# Substitutions in a nanobody against a Sphingomonas DUF3052 protein

The target is a DUF3052 domain-containing protein from Sphingomonas.

Target sequence: MAADHILAEQLGLKPGIRCWFHNLPEALRARIDADALGIEEQPTATDGLQCAVLCASDSDALRRELTALAPLMATKGIVWILLPVSGGTAELERMDHLAAPVNLVIADTCGFDENWSGTKLIGR

Starting nanobody, numbered sequentially along the chain: QVQLVESGGGLVQAGGSLRLSCAASGFTGSIEYAAWYRQAPGKEREWVAAIVFDTDDTRYADSVKGRFTISRDNAKNTVYLQMNSLKPEDTAVYYCNVDIDEGDRYAEEYWGQGTQVTVSA

In silico complex, binder last:
Amino acid sequence: MAADHILAEQLGLKPGIRCWFHNLPEALRARIDADALGIEEQPTATDGLQCAVLCASDSDALRRELTALAPLMATKGIVWILLPVSGGTAELERMDHLAAPVNLVIADTCGFDENWSGTKLIGR
Amino acid sequence: QVQLVESGGGLVQAGGSLRLSCAASGFTGSIEYAAWYRQAPGKEREWVAAIVFDTDDTRYADSVKGRFTISRDNAKNTVYLQMNSLKPEDTAVYYCNVDIDEGDRYAEEYWGQGTQVTVSA
Repeated sequence: MAADHILAEQLGLKPGIRCWFHNLPEALRARIDADALGIEEQPTATDGLQCAVLCASDSDALRRELTALAPLMATKGIVWILLPVSGGTAELERMDHLAAPVNLVIADTCGFDENWSGTKLIGR
Repeated sequence: QVQLVESGGGLVQAGGSLRLSCAASGFTGSIEYAAWYRQAPGKEREWVAAIVFDTDDTRYADSVKGRFTISRDNAKNTVYLQMNSLKPEDTAVYYCNVDIDEGDRYAEEYWGQGTQVTVSA
């Protein structure tokens, strides 16, 4: 099955950047197919990440993950939080509350399909 | 009006070398990322090389590792692709692709018009 260029494009996944995916559902991971697109997926979060994609709905889990992740991000690195669409109606205020303590701000939001949406965070 | 202009393509014998340039102009910010892609007639565009400007990290497609080198000159807003030990399979139109931060906290993607590289047997 061919990689889904639309999803990777929307996430800003590009050949050669260091990326890390956390709790990404297998169906979404298969759509990205990092090897076919030349994307350098890191097996663990390491210093200098240019893109991280987190998939979690629990606020306590997200807070812990963002706290651990933020110091590892490259200076202009991007963090995406992916959530099921049904959970998203008040999410901007929640995302801002989670991002502010770690010096991240909301830069964009995106609907990827009828099942998934995301919030893009960047450094303050 | 961001513009990307590729140059340096041409006809070369197998085993030869060429250096491609991609000059970016028409913006006030900075380039954050650049890549070279290529497209042979009747084939899909494929990635060749990439460079992250902040870290100078480089990465290459397996088919060009050890033969091609991507580099940059920030003062000139220019990205280079040095192509050595060229093969007929490298024949393609080469495109530069850059992300440019124009001061609004994220970069926009731009593509050049392409430059032809032809490698004769």

All structures and outcomes here are computed predictions, and none has been confirmed by experiment.

## Trial 1: Arg59→Tyr

With Arg59→Tyr in the binder's CDR2, computed binding goes down. Neither version is placed reliably on the target, so contacts cannot explain the difference. The starting sequence remains the working design.

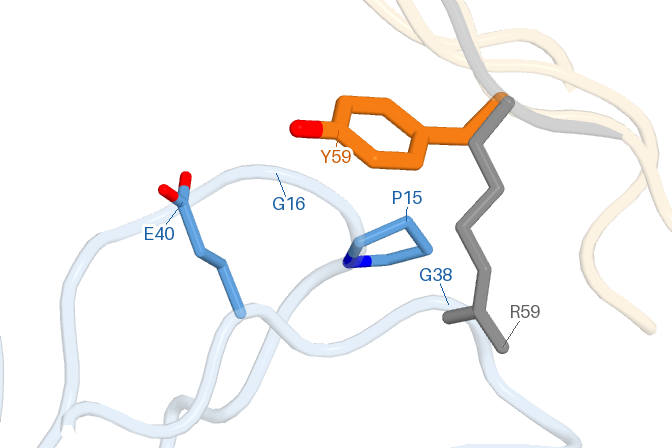
Arg59→Tyr, with the old binder laid onto the new pose, showing the old side chain in gray, the new in orange, and target Pro15, Gly16, Gly38 and Glu40 in blue. Throughout, dashed lines are the polar contacts of just the one model drawn; a bond that most other predictions lack is treated as absent in the text.

## Trial 2: Tyr33→Arg

The calculation favors Tyr33→Arg in CDR1, and it enters the working design. The binder now adopts a defined pose, with Arg33 lying against target Lys14 and hydrogen bonding to the backbone of target Pro15. Two positive charges end up close together, but the packing and hydrogen bond of the long, flexible side chain apparently outweigh any repulsion.

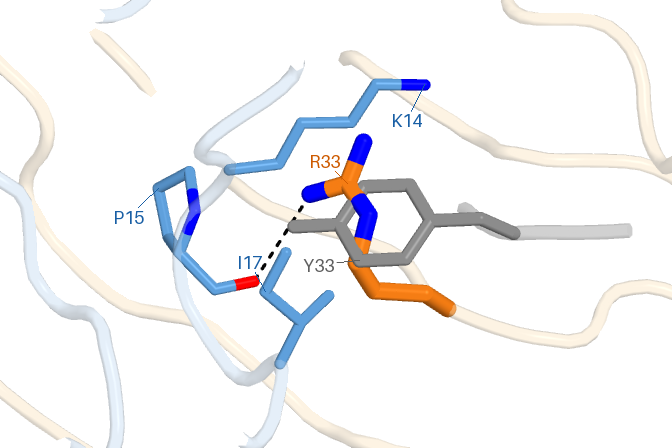
Tyr33→Arg beside target Lys14, Pro15 and Ile17.

## Trial 3: Asp54→Glu

Asp54→Glu in CDR2 leaves computed binding about level. Neither acid touches the target consistently, and a new salt bridge between binder Glu32 and target Lys76 brings no net benefit. Asp54 stays.

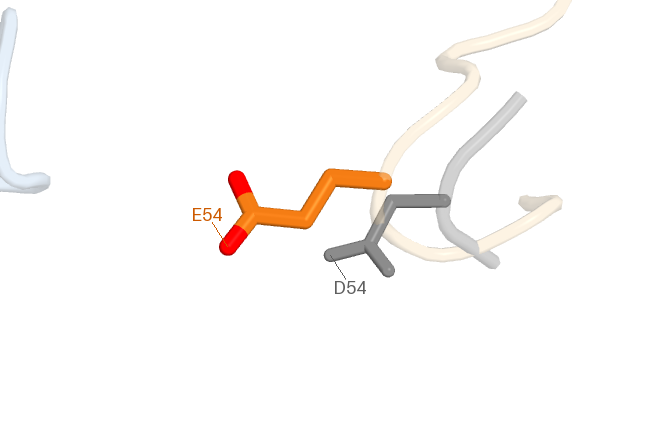
Asp54→Glu, with no target residue near enough to draw.

## Trial 4: Arg33→Val + Asp101→Tyr

Arg33→Val in CDR1 and Asp101→Tyr in CDR3 are together far inferior by the score, and both are dropped. Previously, Arg33 met target Lys14 and Pro15, while Asp101 formed a salt bridge with target Lys76. With both charged side chains gone, the pose becomes uncertain, and either loss could be responsible.

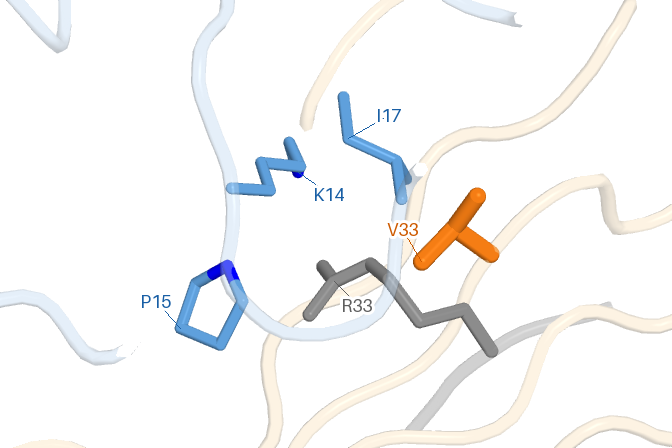
Arg33→Val with target Lys14, Pro15 and Ile17.

## Trial 5: Asp57→Asn + Asp104→Gly

With Asp57→Asn in CDR2 and Asp104→Gly in CDR3, computed binding goes up, and both are carried forward. Asp57 held a negative charge near target Glu40, whereas neutral Asn57 hydrogen bonds to it. Position 104 keeps its backbone hydrogen bond to target Lys76, although binder Tyr106 loses contact with target Lys76 and Gly123. Relief of repulsion is a plausible cause, but the two effects are not separated.

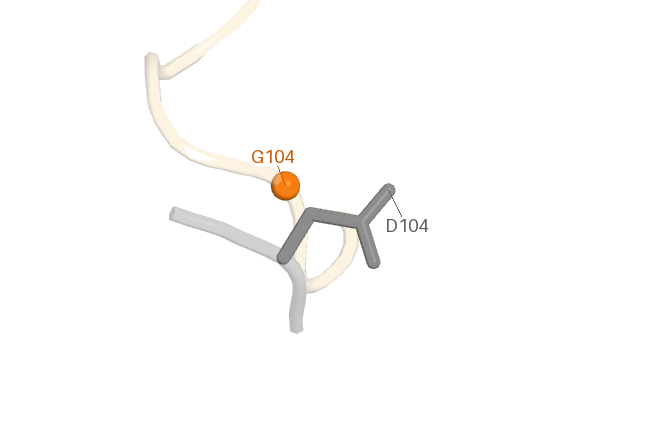
Asp104→Gly, with no target residue within drawing range.

## Trial 6: Arg33→Trp

Arg33→Trp in CDR1 is strongly disfavored by the calculation, so arginine stays. Tryptophan preserves the contacts with target Lys14 and Pro15, but the surrounding interface shifts. Binder Tyr37, Trp47 and Arg59 lose contacts with target Pro15, Asp35 and Ile39, respectively, and new contacts with target Gly16 and Lys76 do not compensate. The pose may depend on arginine's particular shape and charge, which a rigid, neutral ring cannot supply.

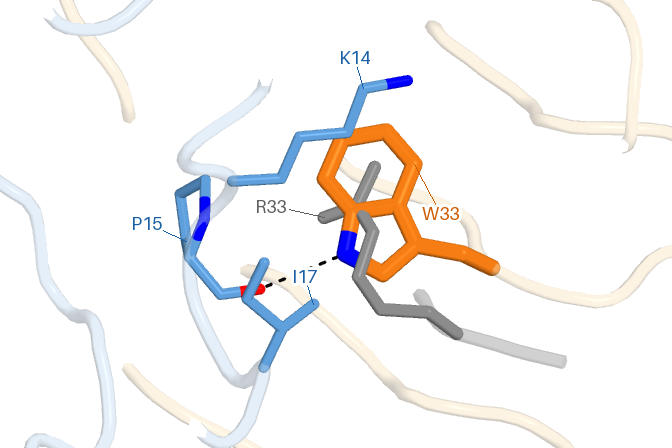
Arg33→Trp next to target Lys14, Pro15 and Ile17.

## Trial 7: Ala107→Leu

Ala107→Leu in the binder's CDR3 is superior by the score and joins the working design. Alanine only grazes target Lys76, whereas leucine rests against it, probably using the lysine's methylene chain as a nonpolar surface. Binder Tyr106 also gains packing against the target's own Ala107.

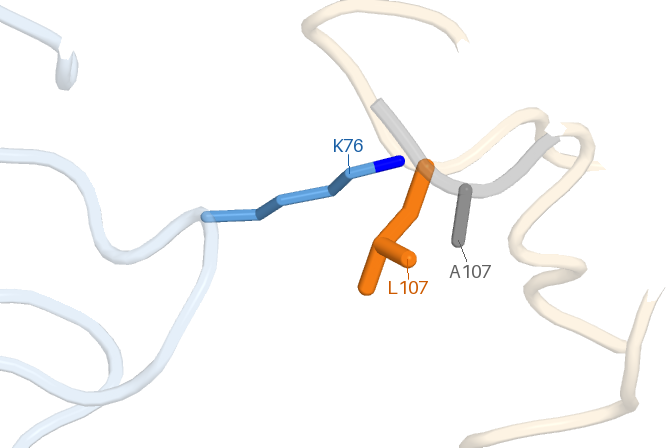
Binder Ala107→Leu with target Lys76.

## Trial 8: Arg59→Lys

Arg59→Lys in CDR2 makes no clear difference to computed binding and is not adopted. Arginine forms a salt bridge with target Asp35, hydrogen bonds to the backbone of target Gly38 and Ile39, and lies along Gly38 to Glu40. Lysine retains only the packing against Gly38 and Ile39. The contacts do not explain why this costs so little.

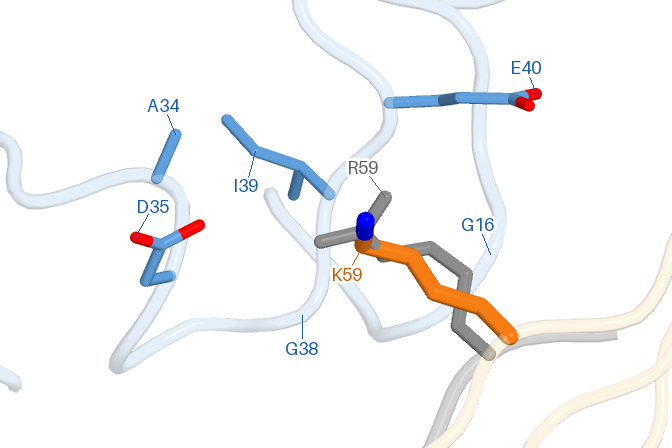
Arg59→Lys among target Gly16, Ala34, Asp35, Gly38, Ile39 and Glu40.

## Trial 9: Glu32→Asp + Arg33→Thr

When CDR1 receives Glu32→Asp and Arg33→Thr, computed binding falls sharply, and neither is kept. No dependable pose remains. Glu32 had no consistent partner, so losing the Arg33 contacts with target Lys14 and Pro15 is the likelier cause, though the pair cannot prove it.

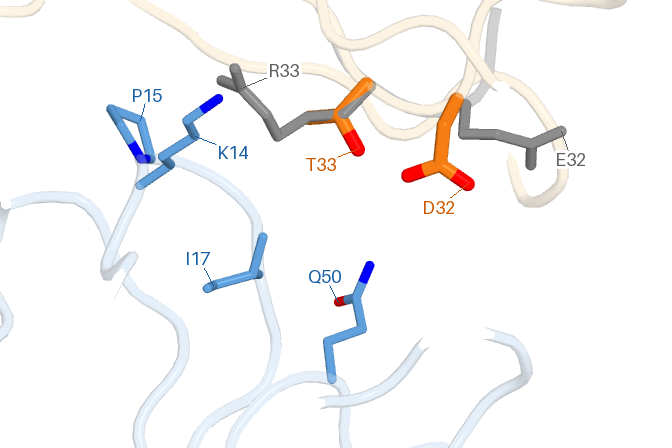
Glu32→Asp + Arg33→Thr near target Lys14, Pro15, Ile17 and Gln50.

## Trial 10: Ser30→Asn + Thr55→Ile

Ser30→Asn in CDR1 and Thr55→Ile in CDR2 are jointly favored by the calculation, and the working design takes both. Position 30 has no lasting target contact in either form, while Ile55, unlike threonine, just reaches target Arg18. Nearby, binder Asp54 gains a salt bridge with Arg18, and target Glu40 trades its hydrogen bond to binder Asn57 for a salt bridge with binder Arg59. The benefit may therefore be indirect, and neither substitution can claim it alone.

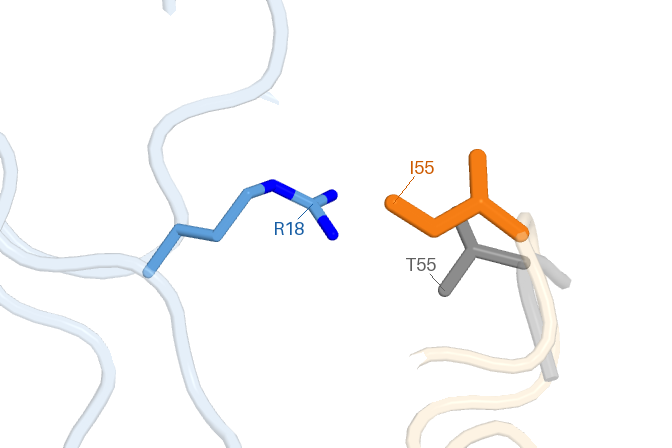
Thr55→Ile beside target Arg18.

## Trial 11: Arg33→Thr + Ile55→Thr

Combining Arg33→Thr in CDR1 with the reversion Ile55→Thr in CDR2 gives a design far inferior by the score, which is set aside. The binder no longer settles into a clear position. Arginine's hold on target Lys14 and Pro15 seems a greater loss than isoleucine's light touch on target Arg18, but both may contribute.

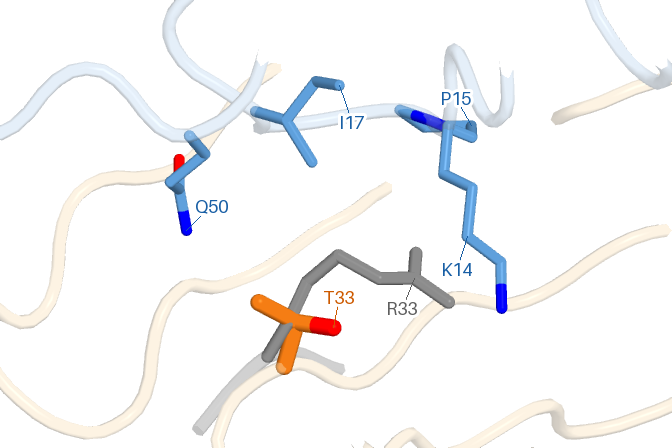
Arg33→Thr with target Lys14, Pro15, Ile17 and Gln50.

## Trial 12: Arg33→Thr + Glu109→Asp

Arg33→Thr in CDR1 with Glu109→Asp in CDR3 sends computed binding steeply down, leaving the working design unchanged. The shorter acid keeps both the packing and the salt bridge with target Lys14. Thr33, however, gives up target Lys14 and Pro15 and merely brushes target Gln50. Binder Asp54 and Arg59 also lose bonds to target Arg18 and Ile39, respectively. Threonine may be too short to stand in for arginine, although it is not tested alone.

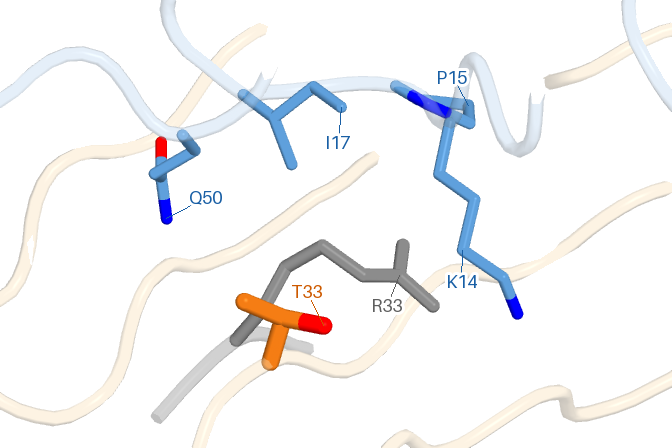
Arg33→Thr alongside target Lys14, Pro15, Ile17 and Gln50.

## Trial 13: Asp101→Glu

Asp101→Glu in CDR3 is disfavored by the calculation, and aspartate is retained. Both acids touch target Lys76 and pair with its charge, so the difference seems to lie elsewhere. Binder Asp54 loses its salt bridge with target Arg18, and binder Arg59 its hydrogen bond to target Ile39, while binder Asn57 regains target Glu40. The extra methylene may nudge the whole binder out of position.

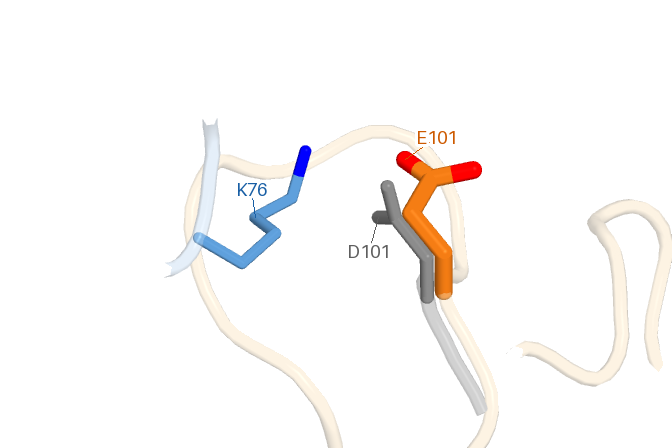
Asp101→Glu next to target Lys76.

## Trial 14: Asp54→Asn + Leu107→Lys

Asp54→Asn in CDR2 plus Leu107→Lys in CDR3 is inferior by the score, and neither goes forward. Neutral Asn54 loses the salt bridge with target Arg18, though binder Asn57 again bonds to target Glu40. Lys107 still lies against target Lys76 but brings a positive charge to a positive partner. Either change in charge could account for the decline.

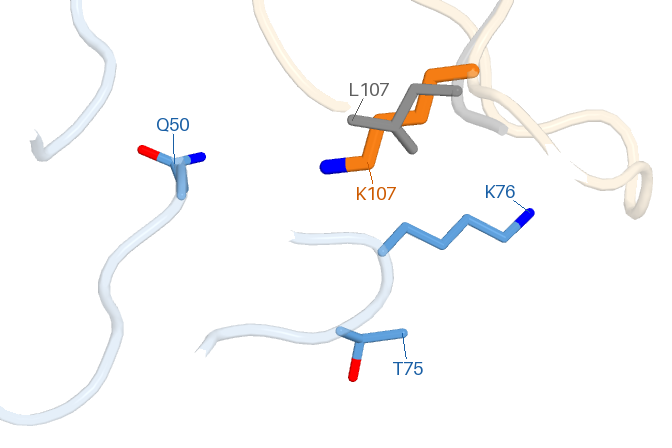
Leu107→Lys with target Gln50, Thr75 and Lys76.

## Trial 15: Arg33→Gln + Arg59→Phe

With Arg33→Gln in CDR1 and Arg59→Phe in CDR2, computed binding goes far down, and both arginines stay. Gln33 hydrogen bonds to target Gln50 instead of engaging Lys14 and Pro15. Phe59 touches target Gly16 and Glu40 but cannot reproduce arginine's salt bridges or backbone hydrogen bonds. Binder Asp54 and Tyr106 also lose contacts, while binder Asn97 gains a hydrogen bond to target Lys14. The cost cannot be divided between the two substitutions.

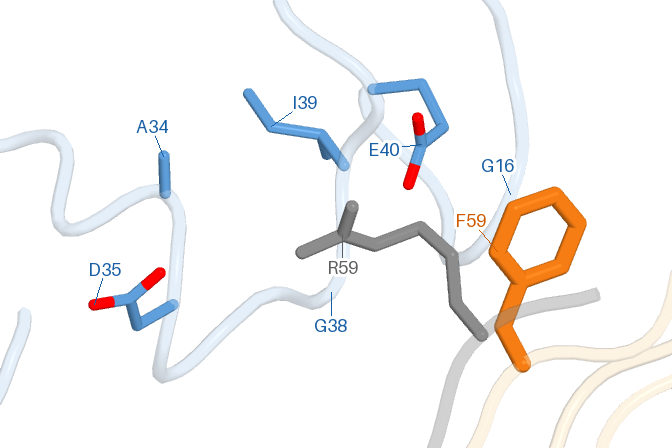
Arg59→Phe among target Gly16, Ala34, Asp35, Gly38, Ile39 and Glu40.

## Ser30→Asn + Tyr33→Arg + Thr55→Ile + Asp57→Asn + Asp104→Gly + Ala107→Leu

The working design from trial 10 is the best overall. It is far superior to the start by the score, and its interface is predicted with confidence.

Final sequence: QVQLVESGGGLVQAGGSLRLSCAASGFTGNIERAAWYRQAPGKEREWVAAIVFDIDNTRYADSVKGRFTISRDNAKNTVYLQMNSLKPEDTAVYYCNVDIDEGGRYLEEYWGQGTQVTVSA

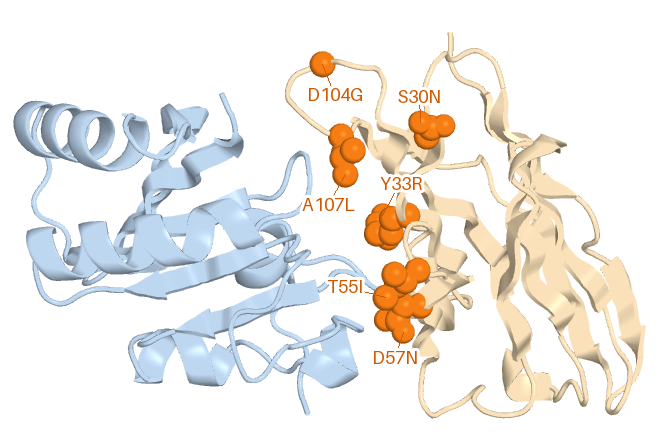
The final complex, with the target in pale blue, the binder in pale orange, and side chains that differ from the start as orange spheres.

## What the predictions favor

The clearest preference is for arginine at binder position 33, against target Lys14 and Pro15. Every design lacking it fares poorly, so a nearby like charge is not sufficient reason to remove it. Around this site, binder Asp99 and Glu109 pair with target Lys14, while binder Tyr37, Trp47, Ala50 and Val52 provide nonpolar packing for target Pro15 and Gly16.

At target Lys76, the predictions favor a short acid at binder position 101 and a sizable aliphatic side chain at 107, with position 104 bonding through its backbone. Binder Arg105 and Tyr106 extend the interface to target Ile122.

In CDR2, the favored design matches charges: Asp54 meets target Arg18, Arg59 meets target Asp35 and Glu40, and position 57 is neutral. Lysine is tolerated at 59. The predictions argue against aromatic residues at 59, a longer acid at 101, neutralizing 54 while making 107 positive, and above all replacing Arg33.